The target is the PD-(D/E)XK nuclease-like domain-containing protein from *Klebsiella pneumoniae*, possibly one domain of it: SHYWTDPETGELCRIRPDKRLKNHPVLLDVKKVADMERFSRHIEEFRYHVQDAMYREGTQQTTGVPHGFFFLAVSETIDCGRYPVRVFELDAQDVDTGYALYRRDLNTYHQCRETGDWGGFEVIKRPEWARKQDMYV
The binder at the outset, an 80-residue minibinder: RRRRERREAAIEAGLEAAESMFARARALGPPIDEDLLDLALETALVAFSVPFDDDDDDDDGDDIERLEREVRRQYEEFKQ

The predicted pose of the binder on its target:
């Protein structure tokens, strides 16, 4: 796991990358899929573009080096000892959208903590980006 | 015998990963050059390891050399 304090909000953040390549500034995240053609739907459903943005930011904060992010999609179905495998990278628009969502959710969480009138009690909840997913479908 | 079948599947996984990267580069960039080749080789090695959940294959040297040769062949084909 990698931890950092977000410089704009002061909130403590954490990521757990599957693999960081030794010789390249690239994170590699293994995703097991049942159907390779549905992977783009899974990105939206599970907010992989938000994960992408958060992981890039966290790795840059902890290493000082901008990193790329690849999905290594591996089929759960093995036929005749073969694995269908694809490497995906989100396009710039989807990365930007994920970053905007990550920043908005982190800022919303921070504002709730700052303006909360809990008086010493805090209600712990999932990050806003996860809760926002619940609202859309 | 089962091990040989797993080794072939692992090589195929690595080749598919590298091919996916070269195909993307041809369509969208970045340029297909030696930096991309080196990245594809390292990514292919990660994909090679995915079919094995543990570290029971200490004798992967020949398979790794074969994978690297095939990835380099793909690279030359995609550069054209």
């Amino acid at each position: 796991s990698h931890y950092w304090t977000d410089p704009e909000t002061g909130e403590l953040c954490r990521i757990r990358p599957d693999k960081r390549l030794k010789n390249h500034p690239v994170l590699l995240d293994v995703k097991k899929v049942a159907d390779m053609e549905r992977f783009s739907r899974h990105i939206e459903e599970f907010r992989y573009h938000v994960q992408d943005a958060m992981y890039r930011e966290g790795t840059q904060q902890t290493t000082g080096v901008p990193h790329g992010f690849f999905f290594l999609a591996v089929s759960e179905t093995i036929d005749c000892g073969r694995y269908p495998v694809r490497v995906f990278e989100l396009d710039a628009q989807d990365v930007d959208t994920g970053y905007a969502l990550y920043r908005r959710d982190l800022n919303t969480y921070h504002q709730c903590r700052e303006t909360g009138d809990w008086g010493g009690f805090e209600v712990i909840k999932r990050p806003e980006w996860a809760r926002k997913q619940d609202m859309y479908v | 015998r089962r091990r040989r079948e797993r080794r072939e599947a692992a090589i195929e996984a690595g080749l598919e990963a590298a091919e996916s990267m070269f195909a993307r580069a041809r369509a969208l960039g970045p340029p297909i050059d030696e930096d991309l080749l080196d990245l594809a080789l390292e990514t292919a090695l990660v994909a090679f390891s995915v079919p094995f959940d543990d570290d029971d294959d200490d004798d992967d040297g020949d398979d790794i050399e074969r994978l690297e040769r095939e990835v380099r062949r793909q690279y030359e084909e995609f550069k054209q």
All the structures here, and all the effects on binding, come from computation; none was measured in the laboratory.

The first round made the mutation Glu42Gln in the binder's second helix. Glu42 lay against Leu21 and Lys22 of the target, and its side chain hydrogen-bonded to the backbone of Lys22 and Asn23. Once Glu42Gln was in the sequence, affinity was predicted to be lower, so Glu42 stayed. The variant could not be placed reliably on the target, so its contacts cannot explain the result. One possibility is that losing a negative charge beside Lys22 cost something.

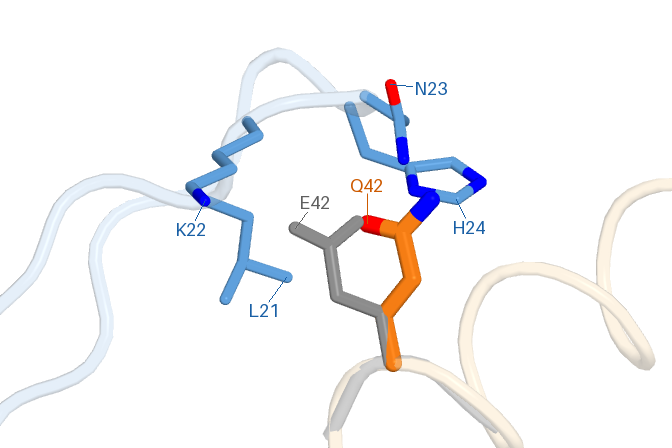
Close-up of Glu42Gln laid onto the earlier design's pose, with the old side chain in gray, the new one in orange and target residues Leu21, Lys22, Asn23 and His24 in blue. Throughout, dashed lines are the polar contacts of just the one model drawn; a bond that most other predictions lack is treated as absent in the text.

The next round turned to the binder's first helix with Glu16Gln. Glu16 sat against the target's Val85 and hydrogen-bonded to its backbone. The Glu16Gln variant was predicted to bind the target better, and Gln16 became part of the working design. The new side chain touched Arg82, Pro84 and Val85 and hydrogen-bonded to the backbone of both Tyr83 and Val85, while the binder's Pro51 lost its contact with Tyr83. A neutral amide probably suits this stretch of exposed backbone better than a carboxylate does.

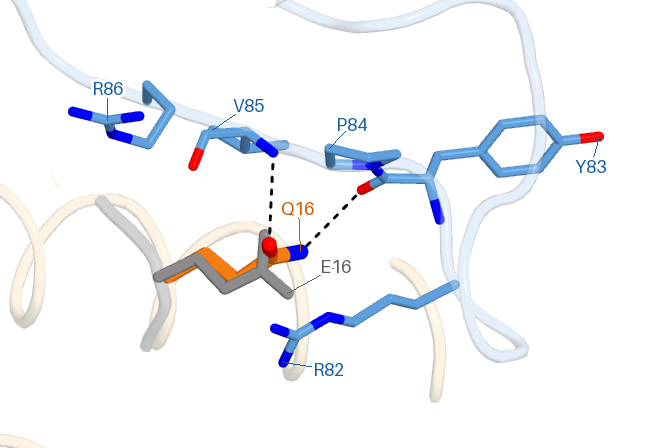
Close-up of Glu16Gln with target residues Arg82, Tyr83, Pro84, Val85 and Arg86.

Pro51Tyr followed, at the far end of helix 2, where Pro51 now had no steady contact with the target. The prediction for Pro51Tyr in the binder was that it leaves binding to the target about as it was, and Pro51 was kept. Tyr51 did reach the target's Val74, Tyr83 and Val85, but the binder's Glu42 lost a hydrogen bond to His24. The gain at one end of the helix may have been offset by the loss at the other.

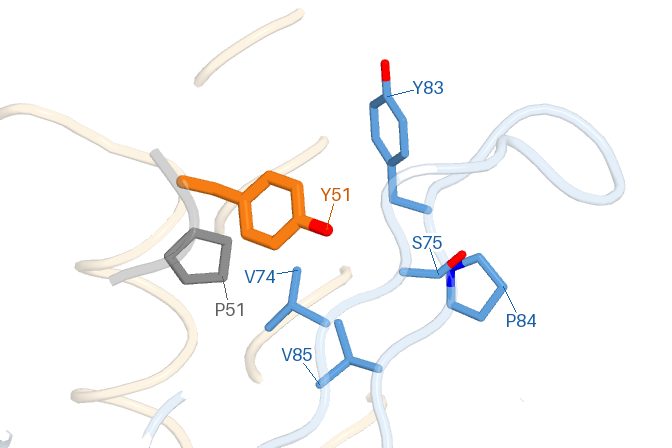
Close-up of Pro51Tyr with target residues Val74, Ser75, Tyr83, Pro84 and Val85.

Three mutations then went in together: Gln16Trp, Met21Asn and Glu42Arg. Gln16 had the contacts just described; Met21, also in helix 1, rested against the target's Phe70 and Val87; Glu42 held Leu21, Lys22 and Asn23, with hydrogen bonds to His24 and to the backbone of Lys22 and Asn23. What the trio produced, where the target is concerned, was much weaker predicted binding, and all three were dropped. The model gave no dependable placement, so the damage cannot be divided among them. Arg42 would bring a positive charge up to Lys22, which is a plausible part of the trouble.

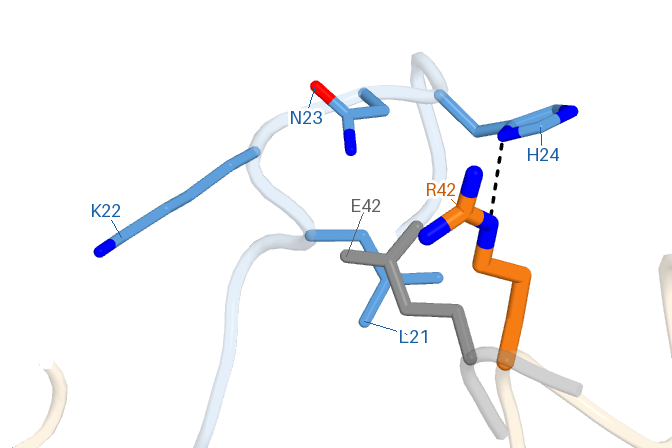
Close-up of Glu42Arg with target residues Leu21, Lys22, Asn23 and His24.

The following round combined Gln16Glu, Asp38Gly and Glu42Asp. Gln16 and Glu42 were placed as before, and Asp38, early in helix 2, leaned on the target's His24. The binder bearing all three was predicted to stick to the target less well than the working design, which stayed unchanged. Glu16 kept Pro84 and Val85 but lost Arg82 and the hydrogen bond to Tyr83's backbone. Gly38 only grazed His24, while Asp42 still made hydrogen bonds around Lys22, Asn23 and His24. Since Glu16Gln had helped by itself, undoing it is a likely contributor, though the round does not isolate it.

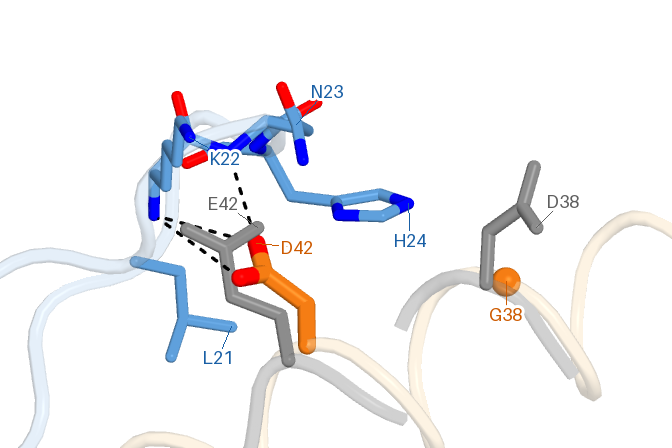
Close-up of Glu42Asp and Asp38Gly with target residues Leu21, Lys22, Asn23 and His24.

Thr43Ile came next, in the middle of helix 2, where Thr43 touched the target's Leu28. Against the target, the Thr43Ile variant was predicted to perform better than the working design, and Ile43 was carried forward. It kept Leu28 and added Phe70. A larger, fully nonpolar side chain probably suits this greasy patch better than threonine with its hydroxyl.

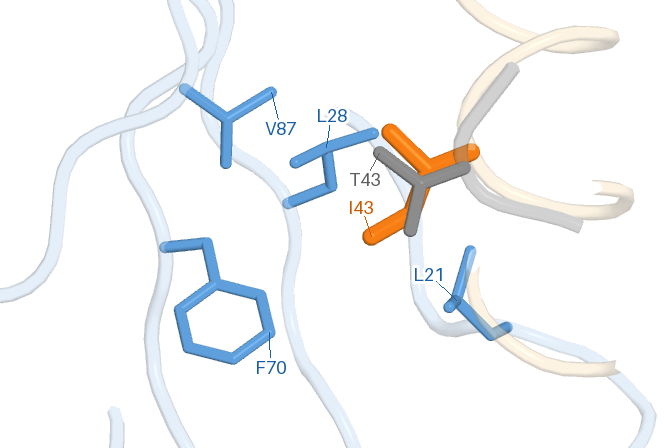
Close-up of Thr43Ile with target residues Leu21, Leu28, Phe70 and Val87.

Another trio enlarged three side chains: Ala17Met and Ser20Tyr in helix 1, and Val50Leu in helix 2. Ala17 made only light contact with the target's Leu72, Val85 and Val87. Ser20 lay on Arg86 and Val87 and hydrogen-bonded to the backbone of Val87, and Val50 met Val30. Once these mutations were in the sequence, affinity was predicted to be far lower, and none was kept. No reliable placement emerged, but crowding where the helices sit close to the target is a reasonable suspicion.

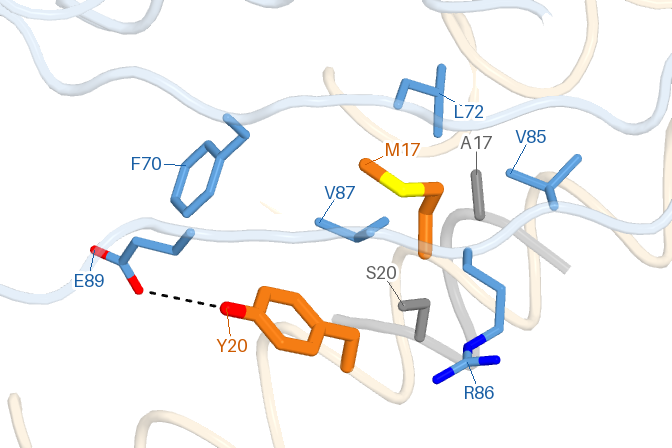
Close-up of Ser20Tyr and Ala17Met with target residues Phe70, Leu72, Val85, Arg86, Val87 and Glu89.

The round after that joined Asp35Ser, Glu42Gln and Pro51Tyr, all in helix 2. Asp35 skimmed the target's His24, Glu42 held Leu21 and Lys22 with hydrogen bonds to His24 and to the backbone of Lys22 and Asn23, and Pro51 brushed Lys32. The combined variant was predicted to bind the target better, and all three mutations entered the working design. Ser35 still only skimmed His24. Gln42 kept Leu21, Lys22 and the bond to Lys22's backbone but gave up the others, while the binder's Asp38 gained a hydrogen bond to His24. Tyr51 settled against Val74, Tyr83 and Val85 and hydrogen-bonded to the backbone of Ser75. That broad aromatic contact may have mattered most, but Pro51Tyr alone had made no clear difference and Glu42Gln alone had looked harmful, so the credit belongs to the group.

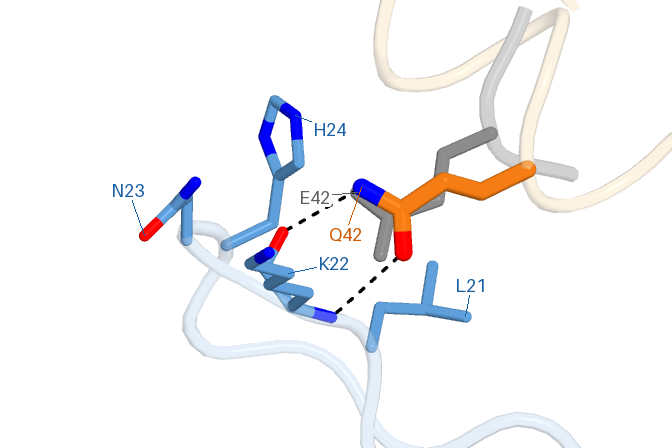
Close-up of Glu42Gln with target residues Leu21, Lys22, Asn23 and His24.

Glu12Val, Met21His and Tyr51His were then tried together. Glu12, in helix 1, lay along the target's Arg82 and formed a salt bridge with it; Met21 covered Phe70 and Val87; Tyr51 had the contacts just described. The prediction for this trio in the binder was that it greatly weakens binding to the target, and the working design stood. Val12 still touched Arg82 but could not pair with its charge, and both new histidines made only glancing contact. Gln16 also lost Pro84 and its bond to Tyr83's backbone. The likeliest reading is a combined loss of charge pairing and nonpolar contact, with no way to apportion it.

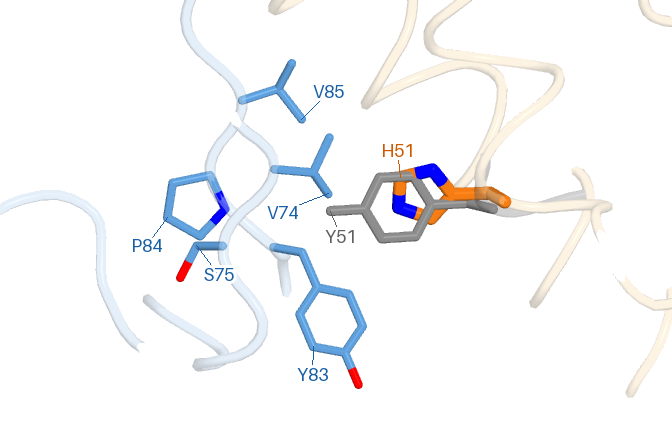
Close-up of Tyr51His with target residues Val74, Ser75, Tyr83, Pro84 and Val85.

The next set was Ala9Leu and Ser20Ala in helix 1 with Leu39Met in helix 2. Ala9 touched the target's Tyr83, Ser20 touched Val87 and hydrogen-bonded to its backbone, and Leu39 sat on His24. What the three produced, where the target is concerned, was tighter predicted binding, and all were carried forward. Leu9 stayed on Tyr83, and Ala20 stayed on Val87 without the hydrogen bond. Met39 reached Leu21 and Val26 as well as His24, though Ile43 lost Phe70. The wider nonpolar contact of Met39 is a plausible source of the gain, but the mutations were not separated.

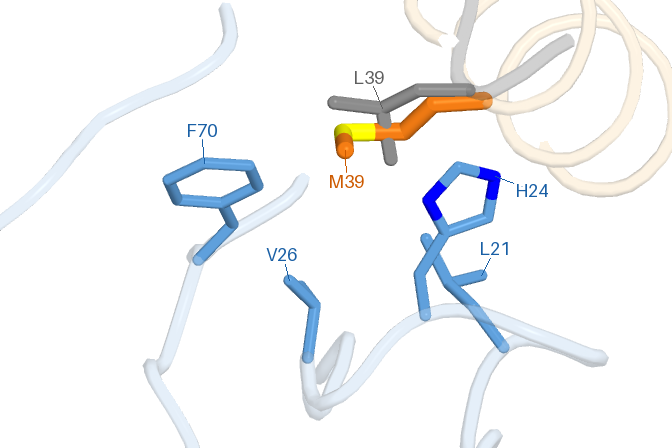
Close-up of Leu39Met with target residues Leu21, His24, Val26 and Phe70.

Met21Ile was tested alone, with Met21 resting on the target's Phe70 and Val87. The binder bearing Met21Ile was predicted to stick to the target about as well as the working design, so Met21 remained. Ile21 touched the same two residues, and Ile43 regained Phe70. One medium-sized nonpolar side chain seems to have substituted adequately for another.

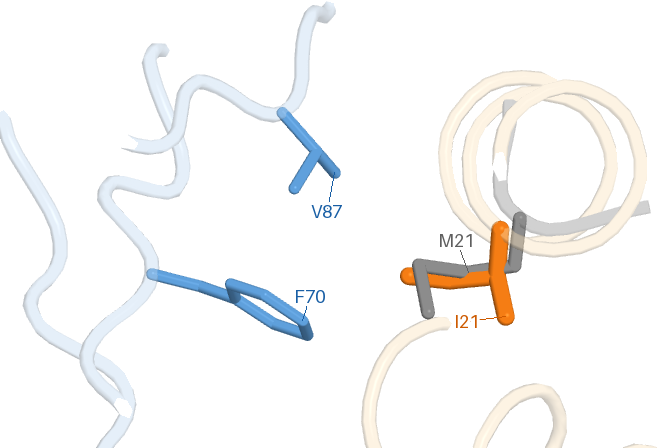
Close-up of Met21Ile with target residues Phe70 and Val87.

Asp38Phe, Ala47Asn and Val50Leu then went into helix 2 together. Asp38 hydrogen-bonded to the target's His24, Ala47 rested on Leu72, and Val50 on Val74. Against the target, the triple variant was predicted to perform far worse than the working design, and it was set aside. It had no trustworthy placement to inspect. Asn47 would set a polar group against Leu72, one possible cause among three changes.

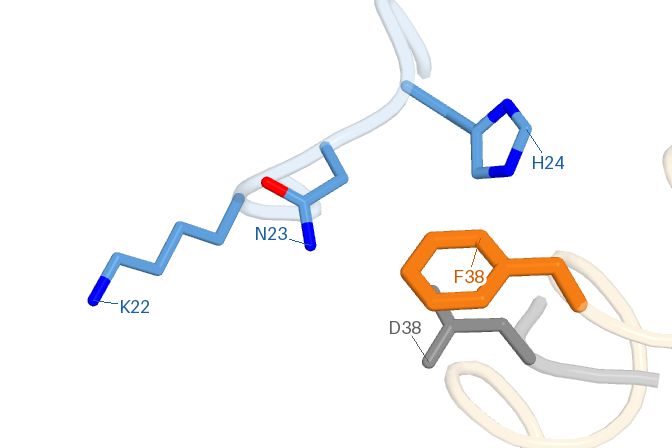
Close-up of Asp38Phe with target residues Lys22, Asn23 and His24.

Asp60His moved to the binder's third helix, where Asp60 had no steady contact with the target. Once Asp60His was in the sequence, affinity was predicted to be lower, and Asp60 was retained. His60 did not touch the target either. The one recorded change was at a distance, where Tyr51 lost its hydrogen bond to the backbone of Ser75; the contacts do not show why.

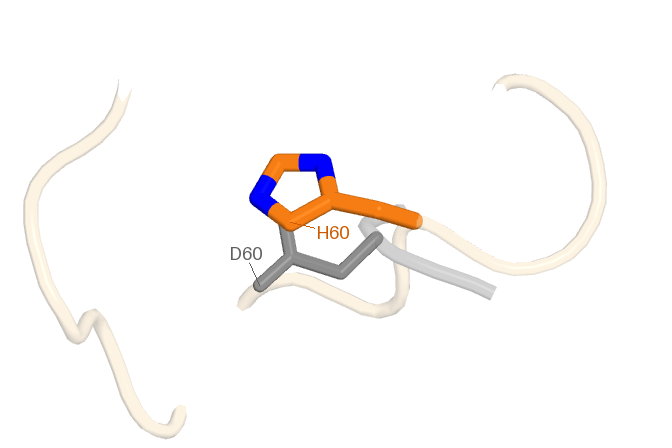
Close-up of Asp60His, with no target residue close enough to be drawn.

Glu70Lys was another helix 3 mutation, at a residue without steady target contact. The Glu70Lys variant was predicted to bind the target about as well, and Glu70 was kept. Lys70 also stayed clear of the target, which fits the lack of effect.

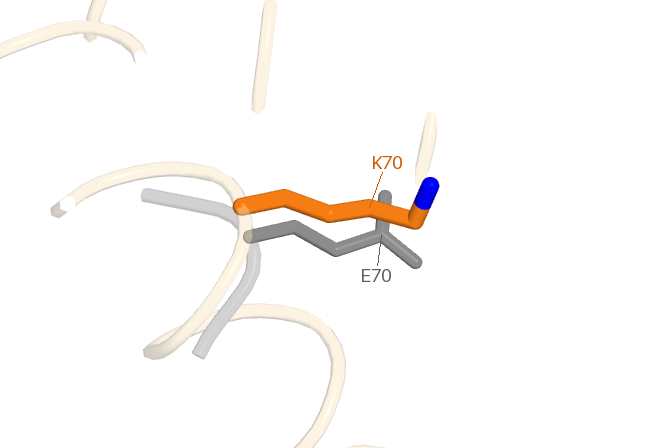
Close-up of Glu70Lys, with no target residue close enough to be drawn.

Asp54Thr changed the acidic loop after helix 2, again at a residue with no steady contact. The prediction for Asp54Thr in the binder was that it leaves binding to the target much as it was, so Asp54 stayed. Thr54 made no steady contact, and the position appears to have little direct role.

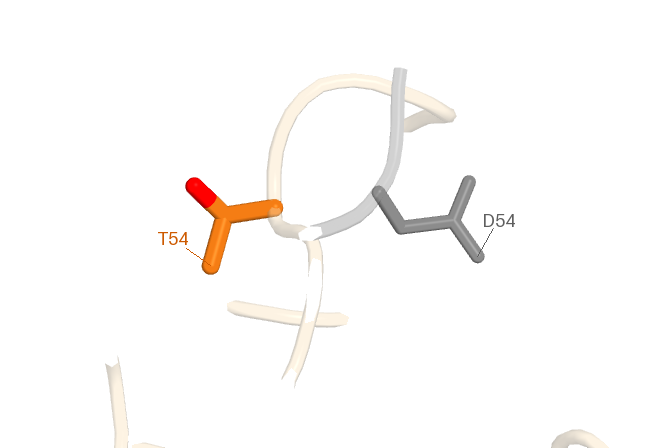
Close-up of Asp54Thr, with no target residue close enough to be drawn.

Three shorter side chains came next: Leu9Ala, Glu12Asp and Gln42Asn. Leu9 sat on the target's Tyr83, Glu12 lay along Arg82 in a salt bridge, and Gln42 held Leu21 and Lys22 with a hydrogen bond to Lys22's backbone. What this trio produced, where the target is concerned, was weaker predicted binding, and the working design did not change. Ala9 still touched Tyr83, and Asp12 kept the salt bridge but not the contact along Arg82. Asn42 merely skimmed Leu21, Lys22 and His24. Shorter reach is the probable common thread, although the shares are unknown.

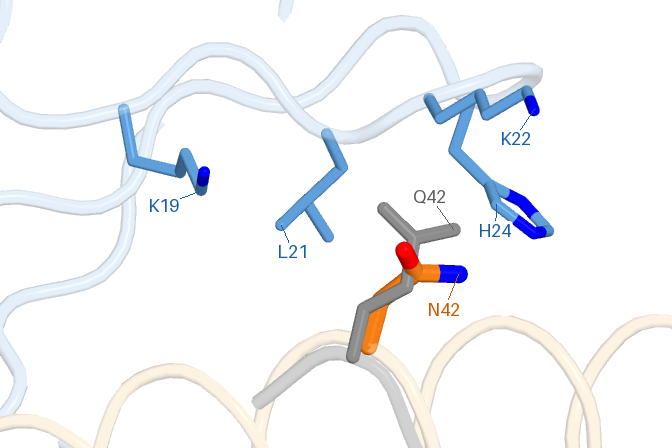
Close-up of Gln42Asn with target residues Lys19, Leu21, Lys22 and His24.

Ala17Asn, Met21Val and Tyr51Ile were combined next. Ala17 lightly touched the target's Leu72, Val85 and Val87, Met21 covered Phe70 and Val87, and Tyr51 lay on Val74 and Tyr83 with its hydrogen bond to Ser75's backbone. The binder bearing all three was predicted to stick to the target far less well than the working design, and they were discarded. Asn17 did gain hydrogen bonds to the backbone of Val85 and Val87. But Val21 lost steady contact, Ile51 shifted to Pro84 and Val85, and Glu12 let go of Arg82. The new hydrogen bonds apparently did not repay these losses.

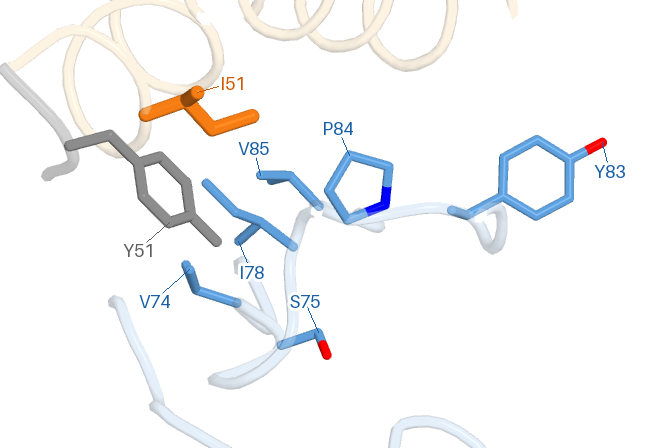
Close-up of Tyr51Ile with target residues Val74, Ser75, Ile78, Tyr83, Pro84 and Val85.

Ser35Tyr, Ile43Met and Val46Trp were placed along helix 2. Ser35 skimmed the target's His24, Ile43 sat on Leu21 and Leu28, and Val46 on Leu28 and Leu72. Against the target, this variant was predicted to perform worse than the working design, which was left alone. Tyr35 gained contact and a hydrogen bond with His24, and Met43 touched Leu28 and Val87 but lost Leu21. Trp46 met Lys19 and Leu28 but lost Leu72. The bulk of tryptophan may have fitted poorly there, though the other two changes cannot be excluded.

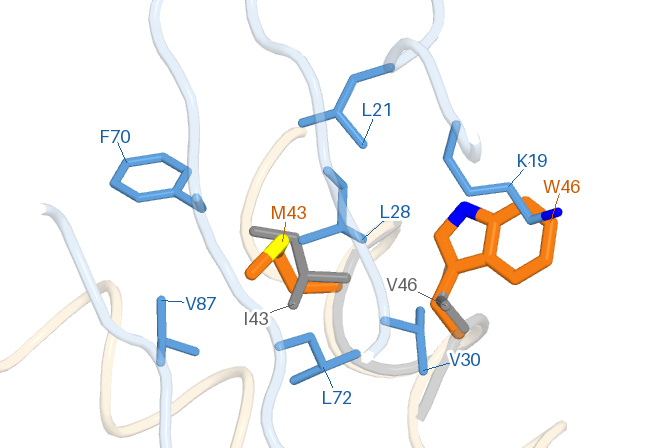
Close-up of Ile43Met and Val46Trp with target residues Lys19, Leu21, Leu28, Val30, Phe70, Leu72 and Val87.

Ala17Tyr was made alone, replacing the small residue that lightly touched Leu72, Val85 and Val87 of the target. Once Ala17Tyr was in the sequence, affinity was predicted to be far lower, and Ala17 stayed. Tyr17 lay on Val87, but Glu12 lost both its contact and its salt bridge with Arg82, and Gln16 lost Pro84. A side chain this large probably does not fit without disturbing its neighbours.

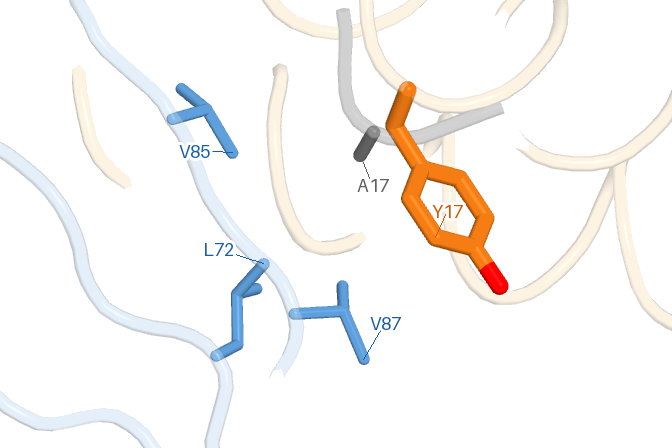
Close-up of Ala17Tyr with target residues Leu72, Val85 and Val87.

The best design of the run was therefore the one carrying Ala9Leu, Glu16Gln, Ser20Ala, Asp35Ser, Leu39Met, Glu42Gln, Thr43Ile and Pro51Tyr, predicted to bind far better than the starting binder: RRRRERRELAIEAGLQAAEAMFARARALGPPIDESLLDMALQIALVAFSVYFDDDDDDDDGDDIERLEREVRRQYEEFKQ

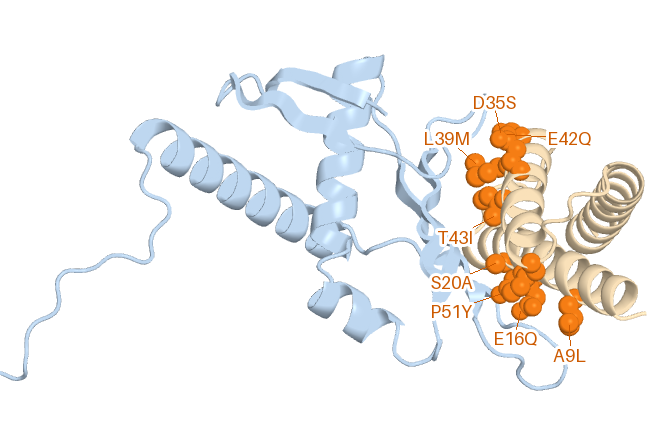
The whole final complex, with the target in pale blue, the binder in pale orange and the side chains that differ from the start as orange spheres.

What this target wants, as far as the predictions go, is two helices offering a nonpolar centre edged with well-placed polar groups. In the centre, they favor isoleucine at 43, against Leu21 and Leu28, and methionine or isoleucine at 21, against Phe70 and Val87. Asparagine, histidine and valine at 21 appeared only in groups that fared far worse. Position 17 should stay alanine: tyrosine alone was very costly, and methionine and asparagine came in failing groups. Val46, Ala47 and Val50 complete this surface, and the larger or more polar replacements tried there also failed, though never in isolation.

Around the edge, glutamine at 16 is the best-supported polar choice, bonding to the backbone of Tyr83 and Val85. Glutamic acid at 12 pairs with Arg82, and both valine and aspartic acid there belonged to losing sets. Arg24, never varied, forms a salt bridge with Glu89, and Asp38 hydrogen-bonds to His24. Position 42 needs a side chain that reaches Lys22's backbone. Glutamine serves in the final design, but glutamic acid was better in the original setting, so the choice seems to depend on context; arginine, aspartic acid and asparagine all came in losing groups.

Tyrosine at 51, methionine at 39, leucine at 9 and alanine at 20 are favored as parts of successful combinations, not as proven single improvements. The predictions advise against bulk at 17, and more tentatively against losing the charge at 12 or the aromatic ring at 51. Residues away from the target mostly offered little to gain, yet Asp60His shows that they cannot be assumed neutral.